# Recognition of a thioredoxin by a helical minibinder

The target is a thioredoxin from Campylobacterales, a member of a family known for thiol–disulfide exchange.

Target sequence: MQKINVVCATCLKINKIPKKDSYKKALCGECKNSLLEKNILDVNEYNLDHILMNSDIPVIIDFWAPWCGPCKSFSPIFEETSKSFVLKALFIKINTQEEQNIAQKYGIQSIPTLVIFKNAEEIKRVSGLIDPTKLSILVQDHL

The binder is a 78-residue miniprotein that begins as: DPERERKMRIIRGLMRLIRTLLRQTSDEDIRDQLERYYRLPRRSLRKLERGEPVKQTLVDAHITEIGKAARAVEAANQ

Computed backbone of the complex, before any changes:
Amino acid sequence: MQKINVVCATCLKINKIPKKDSYKKALCGECKNSLLEKNILDVNEYNLDHILMNSDIPVIIDFWAPWCGPCKSFSPIFEETSKSFVLKALFIKINTQEEQNIAQKYGIQSIPTLVIFKNAEEIKRVSGLIDPTKLSILVQDHL
Amino acid sequence: DPERERKMRIIRGLMRLIRTLLRQTSDEDIRDQLERYYRLPRRSLRKLERGEPVKQTLVDAHITEIGKAARAVEAANQ
Repeated sequence: MQKINVVCATCLKINKIPKKDSYKKALCGECKNSLLEKNILDVNEYNLDHILMNSDIPVIIDFWAPWCGPCKSFSPIFEETSKSFVLKALFIKINTQEEQNIAQKYGIQSIPTLVIFKNAEEIKRVSGLIDPTKLSILVQDHL
Repeated sequence: DPERERKMRIIRGLMRLIRTLLRQTSDEDIRDQLERYYRLPRRSLRKLERGEPVKQTLVDAHITEIGKAARAVEAANQ
């Protein structure tokens, strides 16, 4: 039986679950919230490394800021896409205005910027607005 | 390459630390975490040995998270 580690989007607890094509029910072992109901995390510089080191599924990060018009257009696309990849990829939004150290660490020079991590390693980076079809294909290609 | 050699030296040290920590705890959850934290830096080391790049942000993540694990083992033994 193949098991994978996934990070609870609510409490950040690492959950070891069977790898499946789809899940009818999955609860976090710590906080008991459904792992299926939330797939977007708020992170800071103190928990990002933990998430990246402990996720067996890809981590998809949207770097954005409140002053960024195109970021506002992208946000609903990112959130809606995340629902199609529950327990297949973890979606994170990082507000670069609030998390300036993270933005500096990863050399974020324009927003929106999407970064994909797998095995704690950055494997893809795309700057600029991405339409829903292109985003879905991009995520699917890196599963 | 001095940068590559420095990264490999750091990662080898982290892997030695994890082997030591595994001898110091019988807690199954902590041991599972330590085994994961061994596999990821080992993957990075193999890439560096092949001449492939490993970003400093990843090396830093190894240091930070393995340091947390070391403190967790120490706390559990008190």

The site centres on a target helix bearing D49, H50, M53 and N54, followed by loop residue D56. Around it lie K16, the helical pair K105 and Y106, and a loop-to-strand stretch from N119 to E122. The binder meets this surface with its second and third helices and the loop between them.

All structures and binding effects described here come from computation, and none from laboratory measurement. Each variant is made from, and compared with, the best design so far, called the working design.

## The third helix

R71E reverses a charge on the binder's third helix, where R71 makes no lasting contact with the target. The predicted change in binding is an increase, and the replacement is kept. E71 also stays clear of the target, although binder R43 now rests against target N119. The contacts offer little explanation; a shift in the binder's overall charge is one possibility.

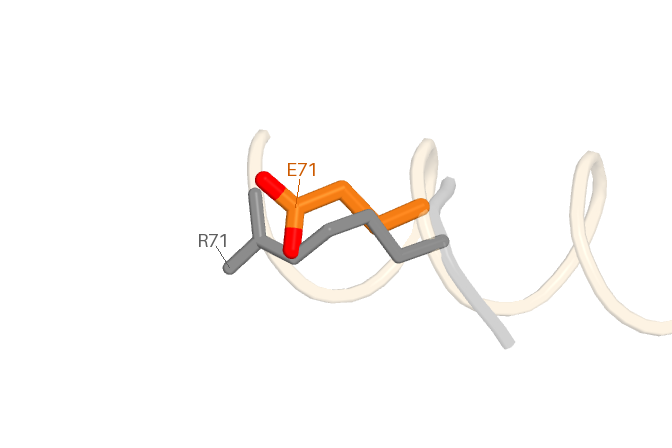
R71E, with no target residue near enough to draw; close-ups show the old side chain in gray, the new in orange and target residues in blue. Only one of the repeated predictions is pictured each time, with dashes for its possible hydrogen bonds; only those that persist from model to model count as bonds in the text.

E65I replaces a glutamate that lies against target D49, H50 and M53 and hydrogen-bonds to H50. Following this replacement, the complex is predicted to be less stable, so E65 stays. Isoleucine touches the same residues without the hydrogen bonds. Binder T64 and K68 reach target Y46, but binder Y37 loses contact with M53. The missing bonds may contribute, and a side chain branched close to the backbone may fit this patch poorly.

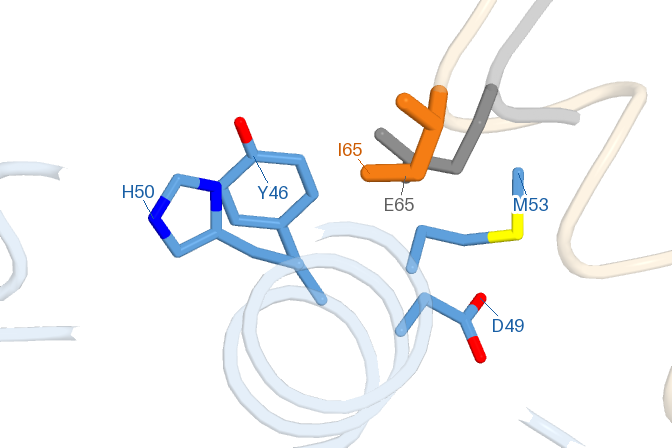
E65I beside target Y46, D49, H50 and M53.

## Between target M53 and N119

L40E puts an acid on the second helix, in place of a leucine nestled against target M53 and N119. This variant is predicted to be a far weaker binder than the working design and is set aside. The model finds no reliable arrangement for the complex, so new contacts cannot be described. Burying a charge beside methionine would plausibly cost water interactions that nothing repays.

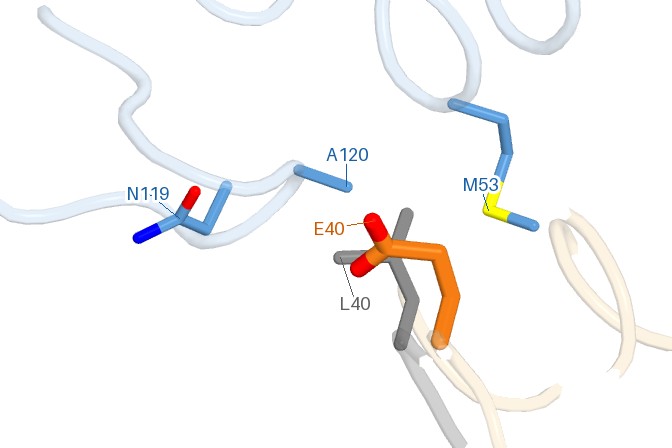
L40E with target M53, N119 and A120.

L40Q exchanges the same leucine, between M53 and N119, for a neutral amide. Computed binding decreases, and L40 remains. Glutamine touches M53 and hydrogen-bonds to its backbone, but leaves N119, while the salt bridge from binder R43 to target E121 disappears. Both results suggest that nonpolar packing is worth more here than an added hydrogen bond.

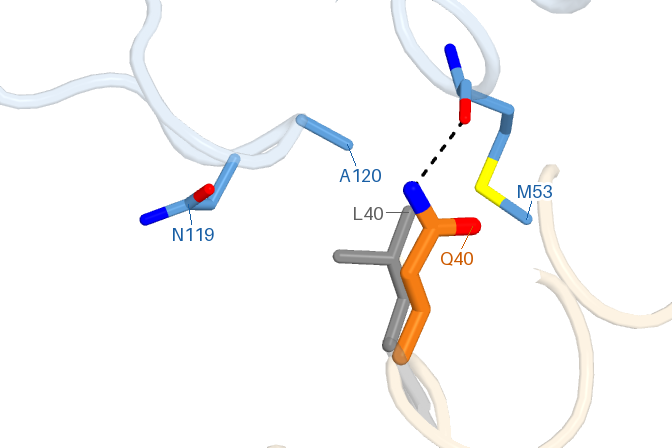
L40Q with target M53, N119 and A120.

## On and around target M53

H62Y enlarges a ring on the third helix that leans on target M53. The modelled complex becomes more stable, and Y62 enters the working design. Tyrosine keeps M53 as its only partner, and some other contacts lapse, including that of binder A61 with M53. The gain may lie in the quality of the contact, since aromatic faces pair well with methionine's polarizable sulfur.

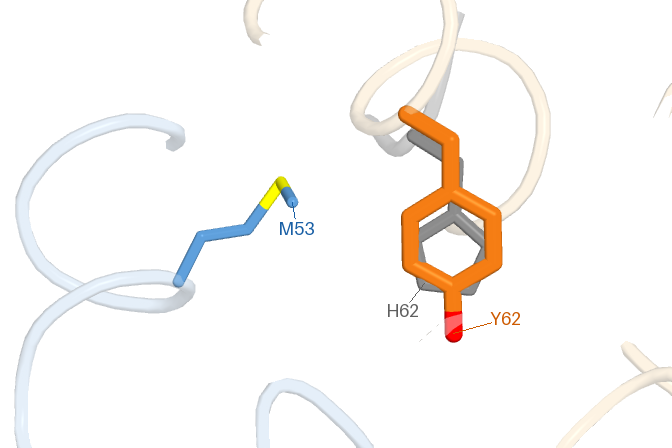
H62Y next to target M53.

P41V removes a second-helix proline that has no persistent partner on the target. The variant is expected to bind more strongly and is carried forward. V41 makes no regular target contact either, so the benefit is probably indirect. Valine has the backbone NH that proline lacks and may steady the helix next to L40.

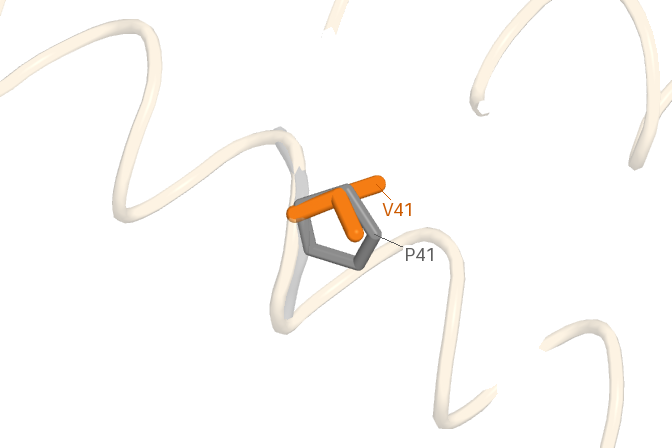
P41V, with no target residue within drawing range.

## The polar rim and third-helix face

D32Q/R43I/E65Q removes three binder charges. D32 pairs with target K16, R43 pairs with E121, and E65 covers D49, H50 and M53 while hydrogen-bonding to H50. The predicted effect is a decrease in binding, and none of the replacements is kept. Q32 only grazes K16, I43 has no regular partner, and Q65 retains the packing without the hydrogen bond. The lost salt bridges are a likely cost, but the individual effects cannot be separated.

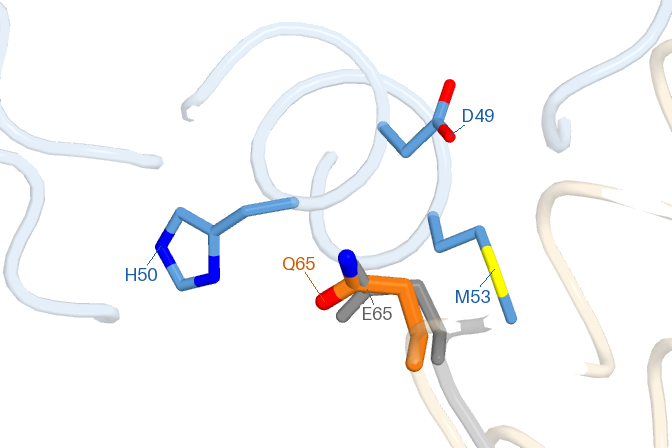
E65Q with target D49, H50 and M53.

T57V/Y62F/E65M makes the third helix less polar. T57 sits against target K105 and Y106, Y62 against M53, and E65 against D49, H50 and M53. Following these replacements, the computed complex is more stable, and all three are adopted. Each new side chain keeps its predecessor's packing partners, and binder D32 gains a hydrogen bond to target N5.

M65 cannot reproduce glutamate's bond to H50, so that bond is dispensable in this combination. Flexible methionine may fit where isoleucine does not, and it avoids placing an acid beside D49. The variant may also bury fewer polar groups, though no single replacement can be credited.

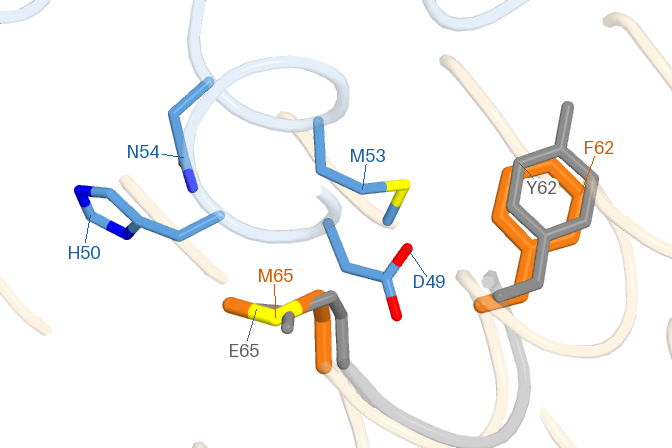
E65M and Y62F facing target D49, H50, M53 and N54.

## The target's A120–E122 edge

K55R alters the binder loop lysine that forms a salt bridge with target E122. The variant is predicted to bind about as well as the working design, which retains K55. Arginine preserves the bridge but approaches the like charge of target R125, and the D32–N5 bond is lost. Either basic side chain appears adequate.

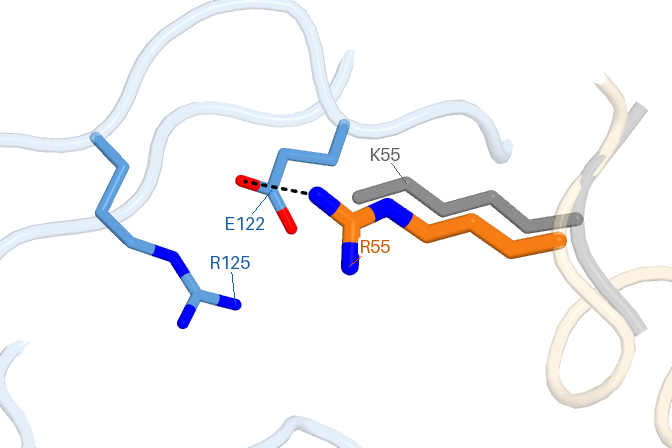
K55R near target E122 and R125.

L58V shortens a third-helix leucine that spans target A120 and E121. Modelled binding decreases, so L58 stays. Valine touches E121 but no longer reaches A120. Binder S44 gains a hydrogen bond to E121, while R43 gives up its salt bridge there and moves against N119. Leucine's extra reach probably fills this spot better.

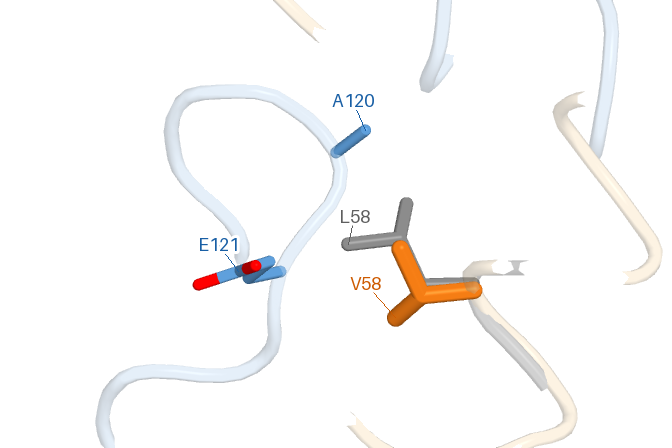
L58V beside target A120 and E121.

## The M53 contact and the first helix

F62W puts a double ring in place of the binder phenylalanine resting on target M53. The complex is predicted to be much less stable, and F62 is retained. Tryptophan still touches M53, but binder L40 loses that residue and binder A61 loses target D49. Given the results with tyrosine and phenylalanine, the space seems suited to a single ring, with anything bulkier displacing its neighbours.

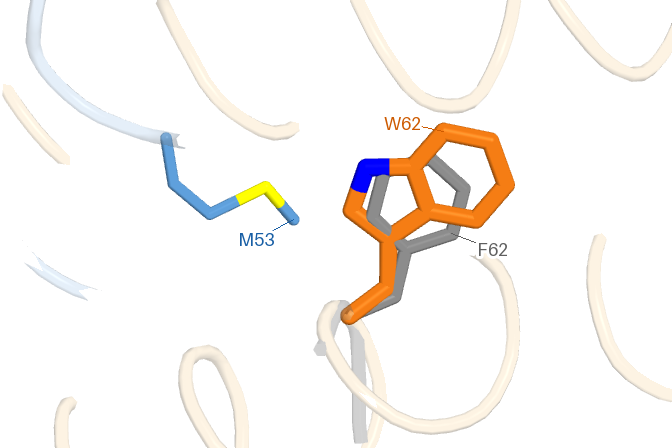
F62W against target M53.

T20I changes a threonine on the binder's first helix that has no sustained target contact. The variant is expected to be an about equally effective binder and is not taken up. I20 likewise stays out of the interface, consistent with the lack of effect.

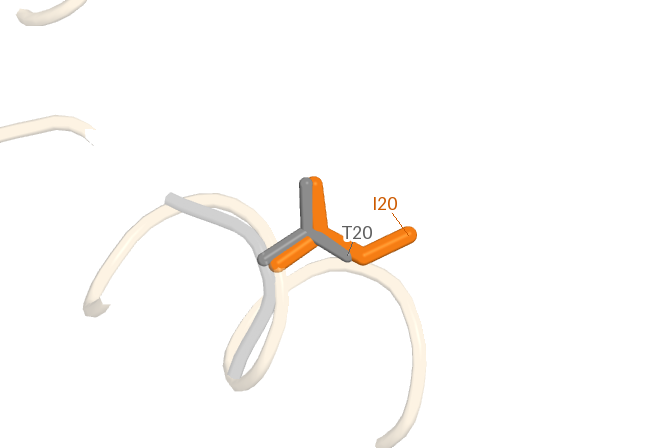
T20I, with no target residue close enough to appear.

## From target Y106 to E121

L58W introduces a large aromatic group where binder L58 meets target A120 and E121. The computed result is a large decrease in binding, and leucine is kept. Tryptophan holds both partners and reaches target L52 and F117 as well, while binder L40 shifts from N119 to A120. More contact need not mean better fit: the ring may force the surrounding side chains into poorer positions.

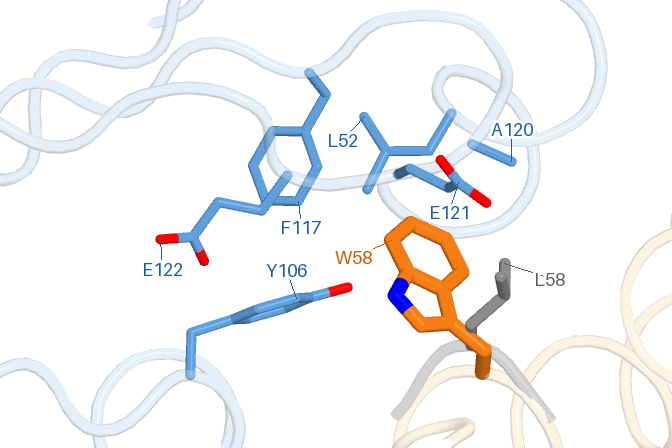
L58W among target L52, Y106, F117, A120, E121 and E122.

D32N/V57F/L58A alters the binder aspartate bonded to target N5 and K16, the valine against K105 and Y106, and the leucine over A120 and E121. The modelled complex is far less stable, and the working design stands. F57 extends to target F117, but A58 scarcely reaches A120, N32 only brushes K16, and the bridge from binder K55 to E122 breaks. The cause cannot be isolated, although the loss agrees with the effect of shortening L58 alone.

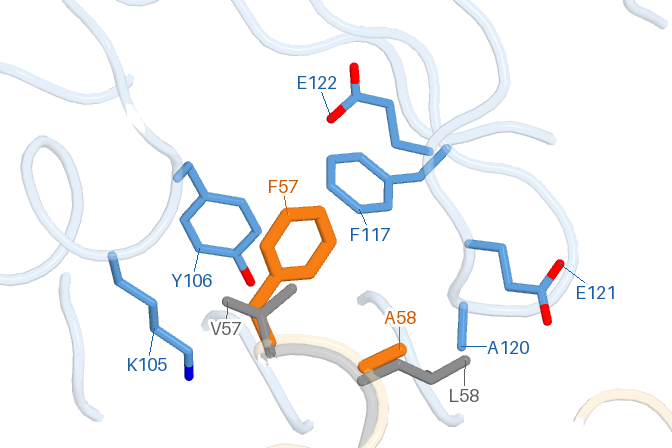
V57F and L58A with target K105, Y106, F117, A120, E121 and E122.

## The target's M53–D56 segment

R36Q/Y37M/R43K changes three second-helix residues. R36 hydrogen-bonds to the backbone of target M53 and S55, lies along N54 and forms a salt bridge with D56. Y37 covers M53 and N54 and hydrogen-bonds to N54, while R43 pairs with E121. The variant is predicted to be a much weaker binder and is discarded. Q36 holds only a hydrogen bond to D56, M37 and K43 make just glancing contacts, and the D32–N5 bond is lost. Dismantling this network probably explains the drop, though each replacement's share is unknown.

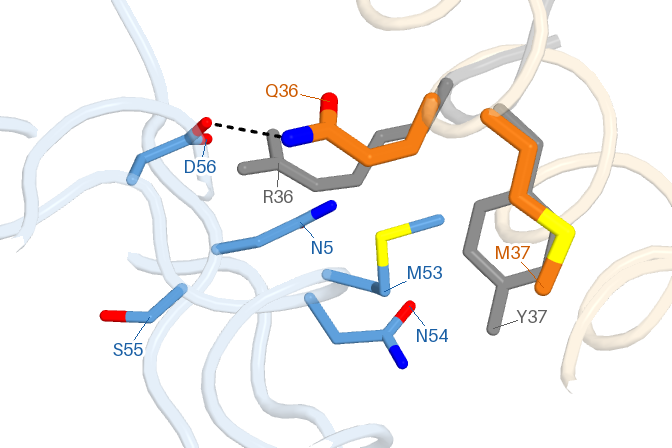
R36Q and Y37M with target N5, M53, N54, S55 and D56.

R36Y changes only the arginine that grips the target's M53 and S55 backbone and pairs with D56. Predicted binding decreases, and R36 remains. Tyrosine lies against target N5, N54 and D56 and hydrogen-bonds to D56, but the backbone bonds, the salt bridge and the D32–N5 bond disappear. Arginine's charge and multiple hydrogen-bond donors seem hard to match with one hydroxyl or amide.

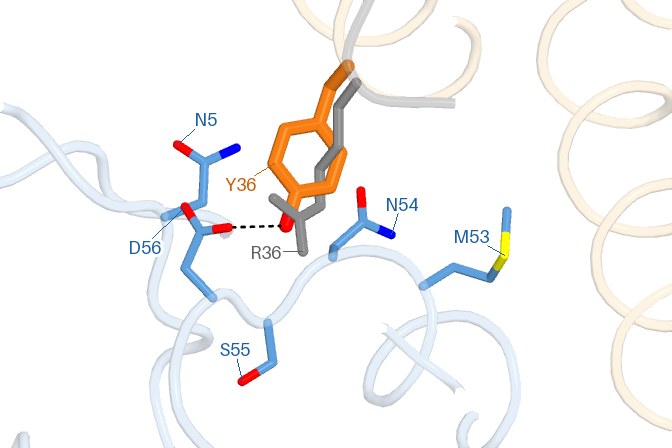
R36Y with target N5, M53, N54, S55 and D56.

## The interface as a whole

The best design carries P41V/T57V/H62F/E65M/R71E. It is predicted to bind far better than the starting design, with a confidently modelled interface.

Its sequence is: DPERERKMRIIRGLMRLIRTLLRQTSDEDIRDQLERYYRLVRRSLRKLERGEPVKQVLVDAFITMIGKAAEAVEAANQ

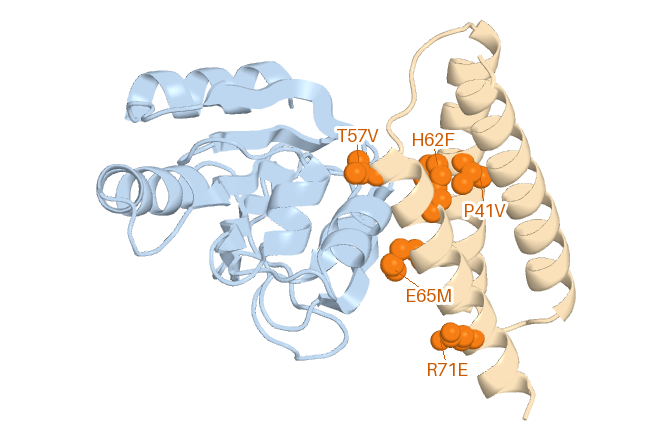
The final complex, with the target in pale blue, the binder in pale orange and side chains that differ from the start as orange spheres.

The predictions favor a snug, largely nonpolar cover for target M53: leucine at binder position 40, a six-membered aromatic ring at 62 and, judged in combination, methionine at 65. Leucine suits position 58 over target A120 and E121, and valine at 57 belongs to the favorable set. Away from the contacts, V41 and E71 help for less certain reasons.

Around this centre, the predictions favor arginine at binder position 36 for target D56 and the nearby backbone, and a basic residue at 55 for E122. Binder D32, Y37 and R43 appear worth keeping, though they are tested only in groups. The changes to avoid are polar or charged side chains at 40, tryptophan at 58 or 62, shorter residues at 58 and isoleucine at 65.